The DUF35 domain-containing protein of Comamonas serinivorans presents a site of mixed chemistry, with aromatic and aliphatic side chains lying among charged groups and exposed backbone. A binder must cover the nonpolar surface while compensating any polar group that it takes out of water. All structures and outcomes described here come from calculation, and none has been measured in an experiment.

Target sequence: MPTSGAAPQAPASPAAPAAVQPLTREQALAPQARGARVRWWGGVDRVEADDAGRDCFTLRWGDTDADGWVQWPRDDRGLHPVVACGPGHYPRQLVQPFTLLHIEGRVVGTATVWGVPAPVLEIEVLERASDCLASETDWVKHPQCRSGRLLPE

Starting design, a helical minibinder of 93 residues: MSDERQDLEAVRAQLDRFIDELEAAESLSPAERAAVALQHQEFVRRHRPDVASRKFARMVERFIRSGGSARNLRRAIFYGDWFLFLVDKELHQ

Modelled complex:
Amino acid sequence: MPTSGAAPQAPASPAAPAAVQPLTREQALAPQARGARVRWWGGVDRVEADDAGRDCFTLRWGDTDADGWVQWPRDDRGLHPVVACGPGHYPRQLVQPFTLLHIEGRVVGTATVWGVPAPVLEIEVLERASDCLASETDWVKHPQCRSGRLLPE
Amino acid sequence: MSDERQDLEAVRAQLDRFIDELEAAESLSPAERAAVALQHQEFVRRHRPDVASRKFARMVERFIRSGGSARNLRRAIFYGDWFLFLVDKELHQ
């Protein structure tokens, strides 16, 4: 039973996921950024399912301010698109247009959105920000209050 | 078609003014900030079918109920800017 060398492949068994890199949207457009993990805010503009039934979001990219909250860039009339695709379908009432998402994902490509280049992410973690009143805590009755990690159905 | 565009242009103009007033209000006391939002309450409460206007109205209501807190002012401006962006996109199509 000594053939431990039969599987001497540390590369085939990755340890921890790569650390999130502090790339800007523009830096993520470079080919060298492919495979990089990012954590960005995104405002949903459109949700579309691809041929495999996976949801892809067209997002308005948001920066993170000093308080850890989202801030829209003011340049380019706000035309800072991102495309992010998940592994399946998400509940539509939770990802409607004008929903704020916090996304961890890997850069897998680029697309053209609103006439400008957009990074394409493969979603690894999708979190929804609540946009309810403080008194509306029951997300079953108030879907706009649902916050935290969303999983595909 | 011309009526729908005129309505949207009127919404855009009032929204733009309201956002400008909210931004200018950052230097005011919390009560004065809330008073700015109350002056636009009819515009904010006007029924519209789109999600963006409803979420913006909710965020303005939250801001007013907070007594004009700086945190909720920034969030009302954030959602107002987002609503304005969507209005501009529709007007330019």

The starting design meets the target mainly through helices 3 and 4. Each step mutates the running best and is compared with it.

## Step 1: Y79D

Y79D gives a far poorer predicted binder and is discarded. The binder's Y79, on helix 4, rests against the target's F98, whereas the aspartate variant has no reliable pose from which to read contacts. A short, charged side chain is probably a poor substitute for a ring beside this nonpolar surface.

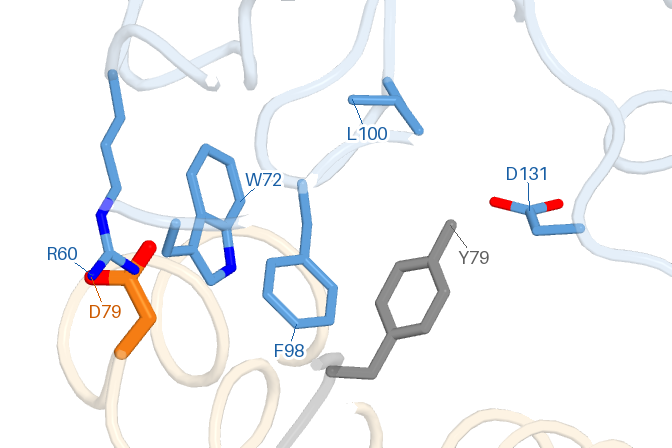
Y79D laid onto the earlier design's pose, with the old side chain in gray, the new in orange and target R60, W72, F98, L100 and D131 in blue. The close-ups each come from a single predicted structure, whose polar contacts are dashed; only those that persist from model to model count as bonds in the text.

## Step 2: D81N

With D81N the modelled interface improves greatly, and the variant becomes the running best. On helix 4, the binder's D81 touches target W72 and forms a salt bridge with target R74. Asparagine keeps only the tryptophan contact. The pose shifts, and the binder's R58 and R62 gain contacts with target D131. A neutral amide may be easier to shelter beside the indole than a carboxylate, although the new pose could also account for the gain.

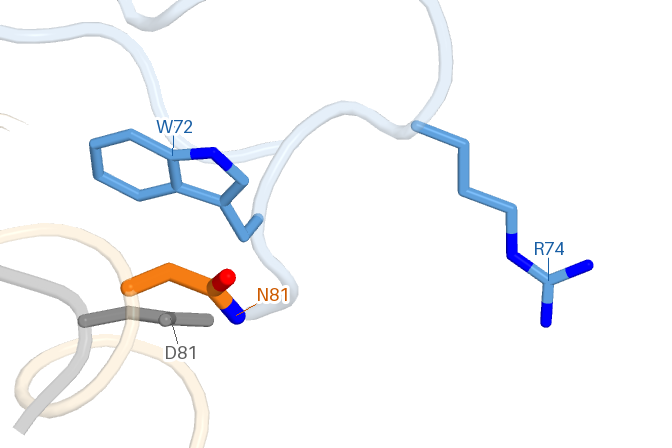
D81N with target W72 and R74.

## Step 3: Y79Q

Y79Q is expected to reduce affinity sharply and is not kept. In the running best, the binder's Y79 both leans on target F98 and hydrogen-bonds to the backbone of F98 and L100. Glutamine holds no lasting contact, and the pose moves. Hydrogen-bonding ability alone seems insufficient without the tyrosine's reach and rigid ring.

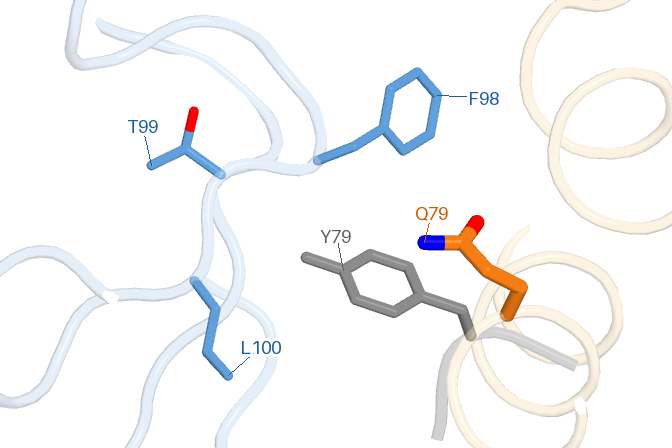
Y79Q with target F98, T99 and L100.

## Step 4: E61R and Y79R

Together, E61R and Y79R are far inferior by the score and are dropped. On helix 3, binder position 61 loses its contact with target L133. The binder's R79 still touches target F98 and gains a salt bridge and a backbone hydrogen bond with target D131, but lacks the tyrosine's bonds to F98 and L100. As the pose shifts, the binder's K55 loses its own bridge to D131, so one ion pair may merely replace another. The effects of the mutations cannot be separated.

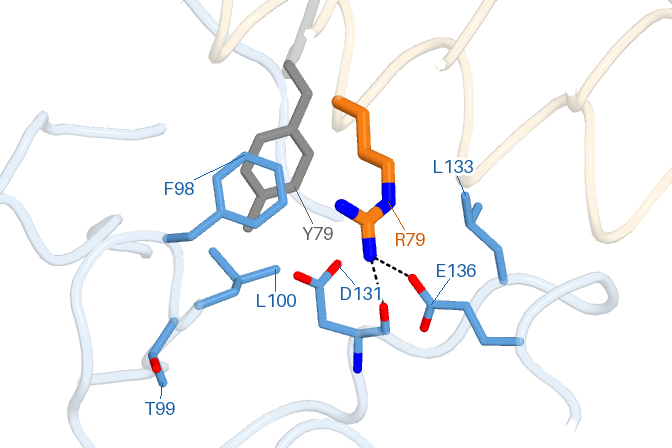
Y79R with target F98, T99, L100, D131, L133 and E136.

## Step 5: F78S

The modelled interface deteriorates severely with F78S, leaving the running best unchanged. The binder's F78, on helix 4, lies against target V70 and W72. Serine instead hydrogen-bonds to their backbone, and the binder settles differently. The new polar contacts apparently cannot repay the loss of nonpolar coverage.

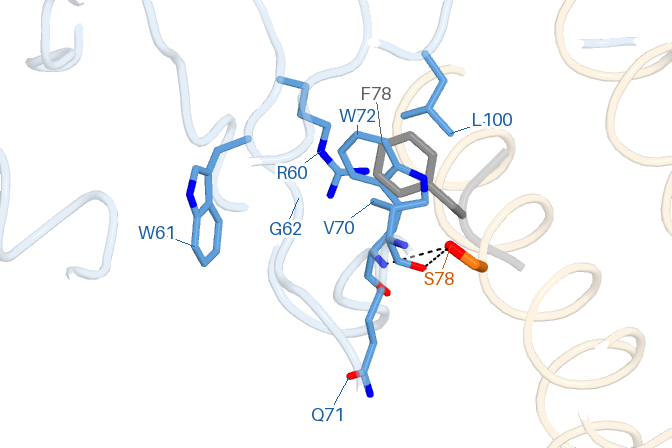
F78S with target residues including V70, W72 and L100.

## Step 6: R58H

R58H makes a much poorer predicted binder and is set aside. From helix 3, the binder's R58 hydrogen-bonds to the backbone of target D131, touches L133 and Q144, and pairs with E136. Histidine retains the D131 and L133 contacts but loses the rest, which suggests that the position needs arginine's length and positive charge.

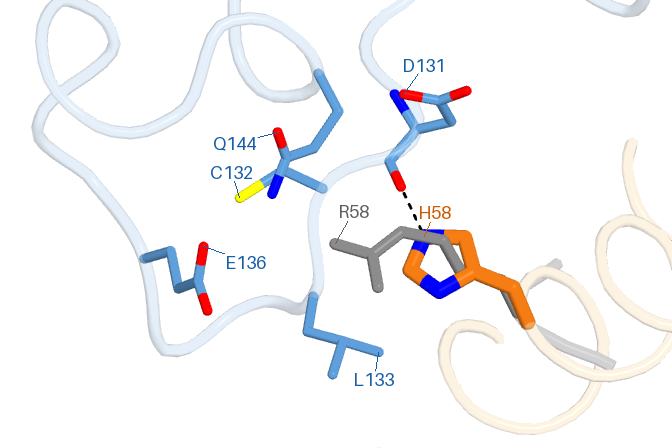
R58H with target D131, C132, L133, E136 and Q144.

## Step 7: K55G and Y79Q

Combining K55G with Y79Q is expected to reduce affinity greatly, and neither is retained. The binder's K55, on helix 3, spans target F98 and D131 and forms a salt bridge with the latter. Glycine only grazes F98, and the pose shifts. The binder's Q79 reaches F98 here, but without the tyrosine's backbone bonds. Because Y79Q is already very damaging alone, the cost of removing the lysine is unknown.

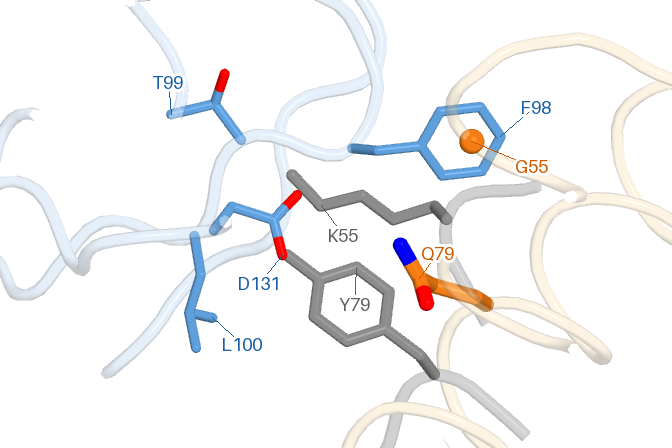
K55G and Y79Q with target F98, T99, L100 and D131.

## Step 8: N81L

N81L is much inferior by the score, so asparagine stays. The binder's N81 sits against target W72, whereas leucine touches target R77 instead. Read alongside step 2, this suggests that removing the charge is not enough, and that the position suits a compact, neutral, polar group that stays with the tryptophan.

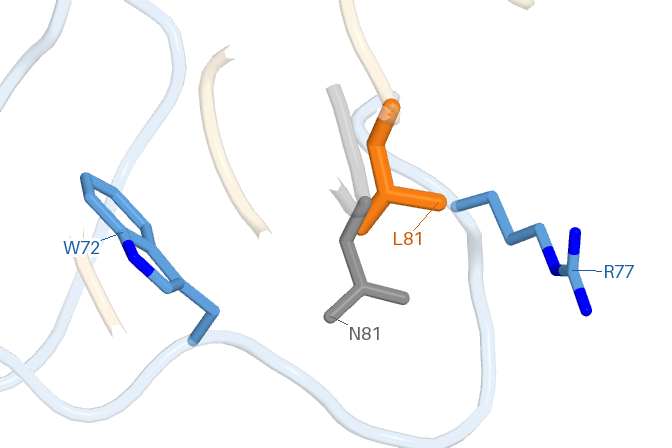
N81L with target W72 and R77.

## Step 9: R62K and Y79Q

When R62K accompanies Y79Q, the modelled interface deteriorates markedly, and the pair is rejected. On helix 3, the binder's K62 reproduces the arginine's contact with target D131 and its hydrogen bond to the backbone of C132. The binder's Q79 touches target F98 but again lacks the backbone bonds. Y79Q is the likelier cause, given step 3, although R62K is not tested alone.

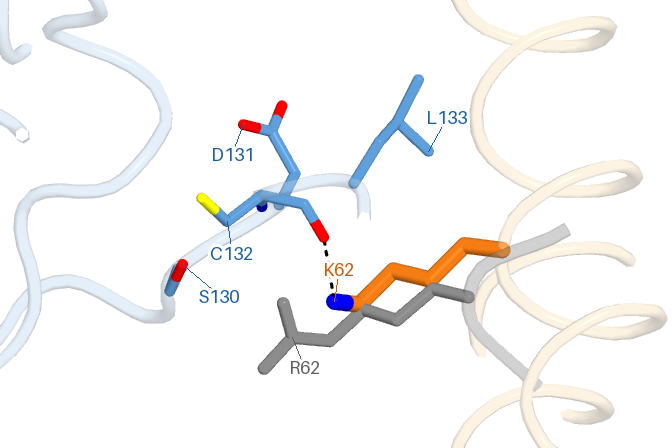
R62K with target S130, D131, C132 and L133.

## Step 10: A52L and E61L

A52L with E61L yields a far poorer predicted binder and is not carried forward. At binder position 52, on helix 3, leucine contacts target F98 as alanine does, while at 61 it loses the glutamate's contact with target L133. The pose shifts, and the binder's R58 parts from target E136, Q144 and the D131 backbone. Extra bulk beside F98 may displace the helix, but either mutation could be responsible.

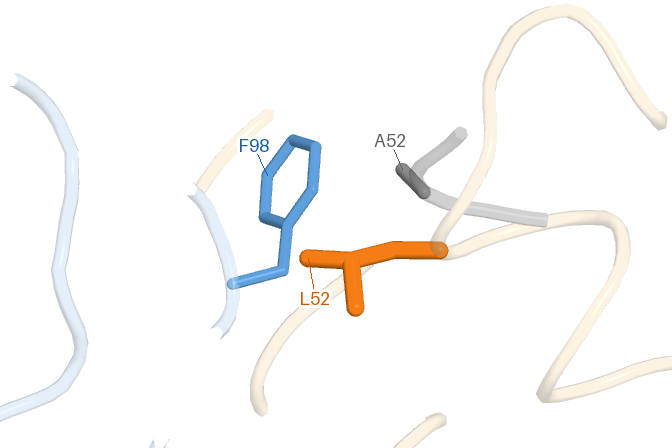
A52L with target F98.

## Step 11: R75V

R75V leaves predicted binding essentially unchanged and does not replace the running best. The binder's R75, on helix 4, touches target L100 and hydrogen-bonds to the backbone of S130. Valine only brushes target V70 and L100, while the binder's R62 switches its backbone bond from target C132 to S130. The arginine at 75 appears dispensable, perhaps because R62 can take over its partner.

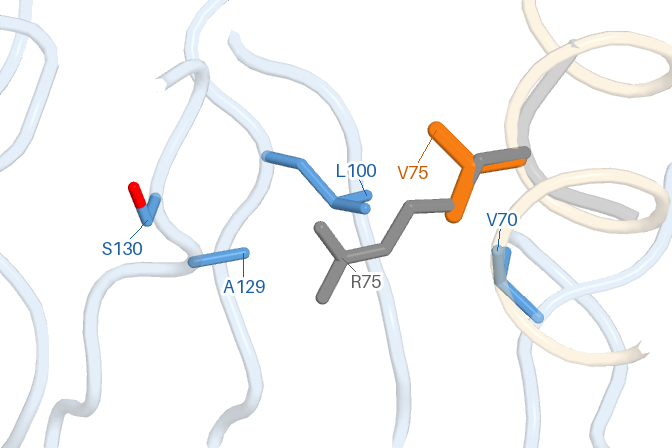
R75V with target V70, L100, A129 and S130.

## Step 12: M59L and F85E

The pairing of M59L and F85E is expected to reduce affinity, and it is discarded. On helix 3, binder position 59 loses its contact with target D131. On helix 4, the binder's F85 covers target R60, R77, G78 and L79, whereas glutamate offers just a salt bridge to R60. A broad ring may serve this patch better than an ion pair, though M59L could share the blame.

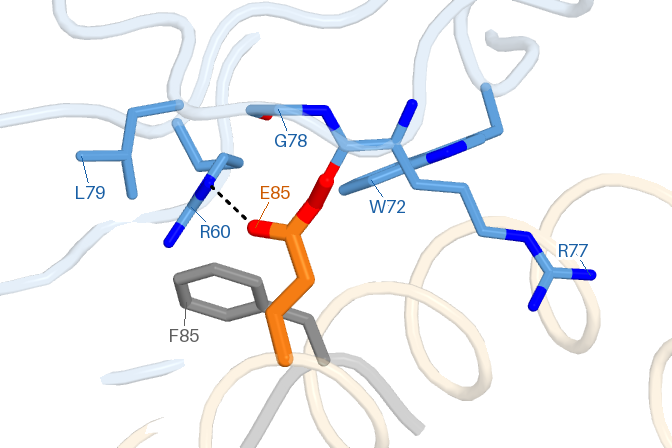
F85E with target R60, W72, R77, G78 and L79.

## Step 13: E61L and F78I

A variant carrying E61L and F78I is far inferior by the score and is not adopted. The binder's L61 again fails to hold target L133. Its I78 preserves the contacts with target V70 and W72 and adds a backbone hydrogen bond to W72, yet the pose moves. A branched side chain may fit less well than a flat ring, but E61L, also present in step 10, could equally explain the loss.

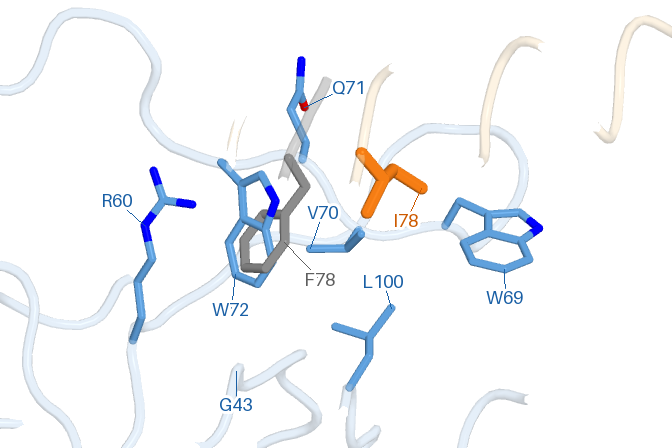
F78I with target residues including V70, W72 and L100.

## Step 14: A52G and R74Y

Under A52G and R74Y the modelled interface deteriorates, so the running best stands. Glycine at binder position 52 leaves little contact with target F98. The binder's R74, on helix 4, pairs with target D65 and touches W69 and Q71, while tyrosine lies against W69 and V70 with no salt bridge. Lost packing, lost charge pairing or the flexibility of glycine in a helix might each contribute.

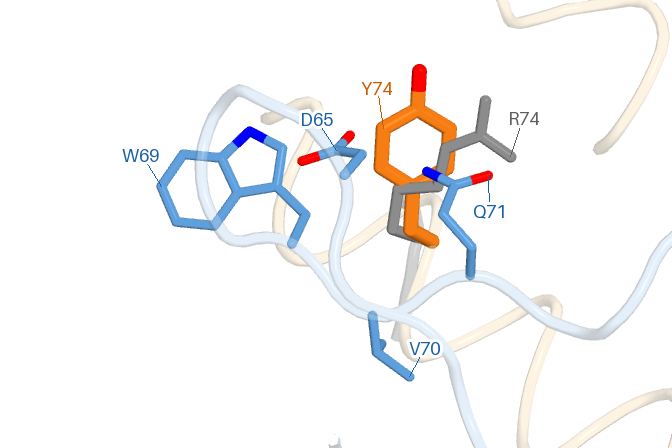
R74Y with target D65, W69, V70 and Q71.

## Step 15: V51P and D88R

V51P and D88R together give a better predicted binder, which becomes the running best. On helix 3, the binder's P51 keeps the valine's contact with target F98. On helix 4, D88 has no persistent partner, and its arginine replacement lies near target R77, a like charge. These contacts do not explain the gain. Elsewhere, the binder's R74 and R75 now touch target V70 and its Y79 rests on target L100, so closer nonpolar packing may outweigh the loss of the salt bridge to target D65. Neither mutation can be credited alone.

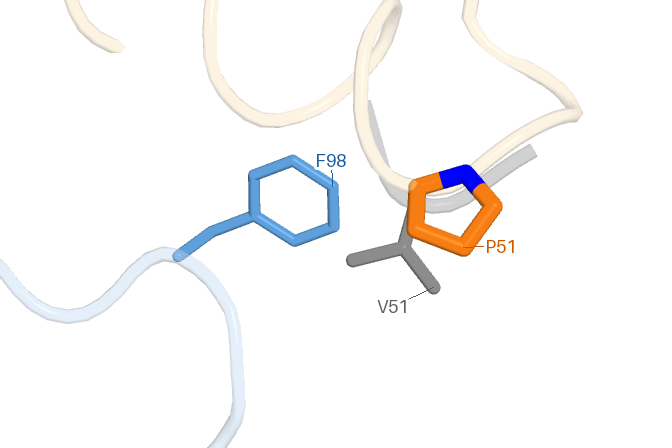
V51P with target F98.

## Step 16: F78S

Applied to the new running best, F78S is expected to reduce affinity steeply and is not kept. The binder's F78 now covers target G62 as well as V70 and W72. Serine again substitutes backbone hydrogen bonds, the pose shifts, and the binder's R58 loses its polar links to target D131. The same result in both backgrounds strengthens the inference that this position needs nonpolar bulk.

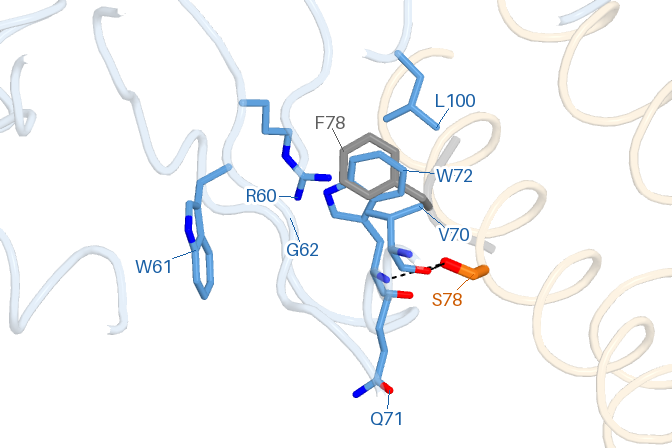
F78S with target residues including G62, V70 and W72.

## Step 17: A52D and R71K

A52D plus R71K proves much inferior by the score and is rejected. The binder's D52 scarcely meets target F98, and on helix 4 its K71 loses the arginine's contact with target W69. In the shifted pose, the binder's P51 also leaves F98. A carboxylate probably suits this aromatic surface less well than alanine's methyl group, although the mutations are not tested separately.

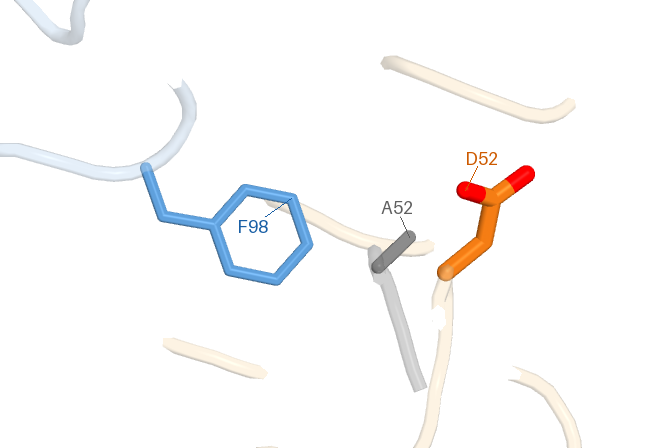
A52D with target F98.

## The resulting design

The best design overall is that of step 15, carrying V51P, D81N and D88R. It is a far better predicted binder than the starting design, and its interface is modelled with confidence.

Final sequence: MSDERQDLEAVRAQLDRFIDELEAAESLSPAERAAVALQHQEFVRRHRPDPASRKFARMVERFIRSGGSARNLRRAIFYGNWFLFLVRKELHQ

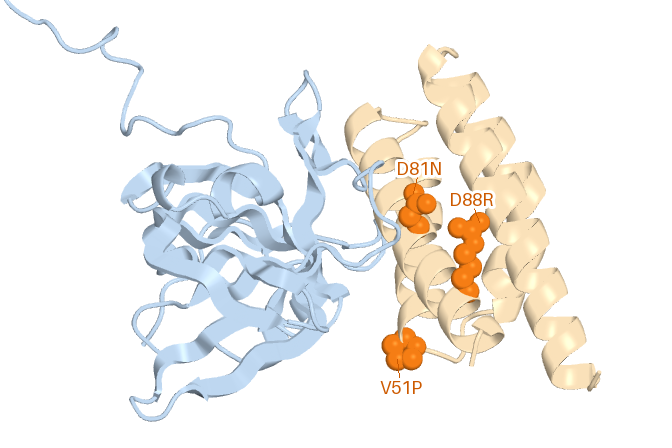
The whole final complex, with the target in pale blue, the binder in pale orange and the side chains that differ from the start as orange spheres.

The predictions favor a binder with an aromatic core on helix 4. The clearest preferences are phenylalanine at 78, covering target V70 and W72, and tyrosine at 79, resting on target F98 and L100 and bonding to their backbone. Position 81 does best with a small neutral amide beside target W72. On helix 3, position 58 favors a long, positive arginine that reaches target D131 and E136.

Other preferences are less certain. The binder's W82 and L86 also contact target F98 but are never varied, while the case for A52, K55, E61 and F85 rests on combined mutations. P51 and R88 are supported only as a pair, and position 75 tolerates valine.

The predictions argue against replacing the rings at 78 and 79 with polar or charged side chains, shortening 58, or placing aspartate or leucine at 81. On this target, a new salt bridge or hydrogen bond is not expected to make up for lost aromatic packing.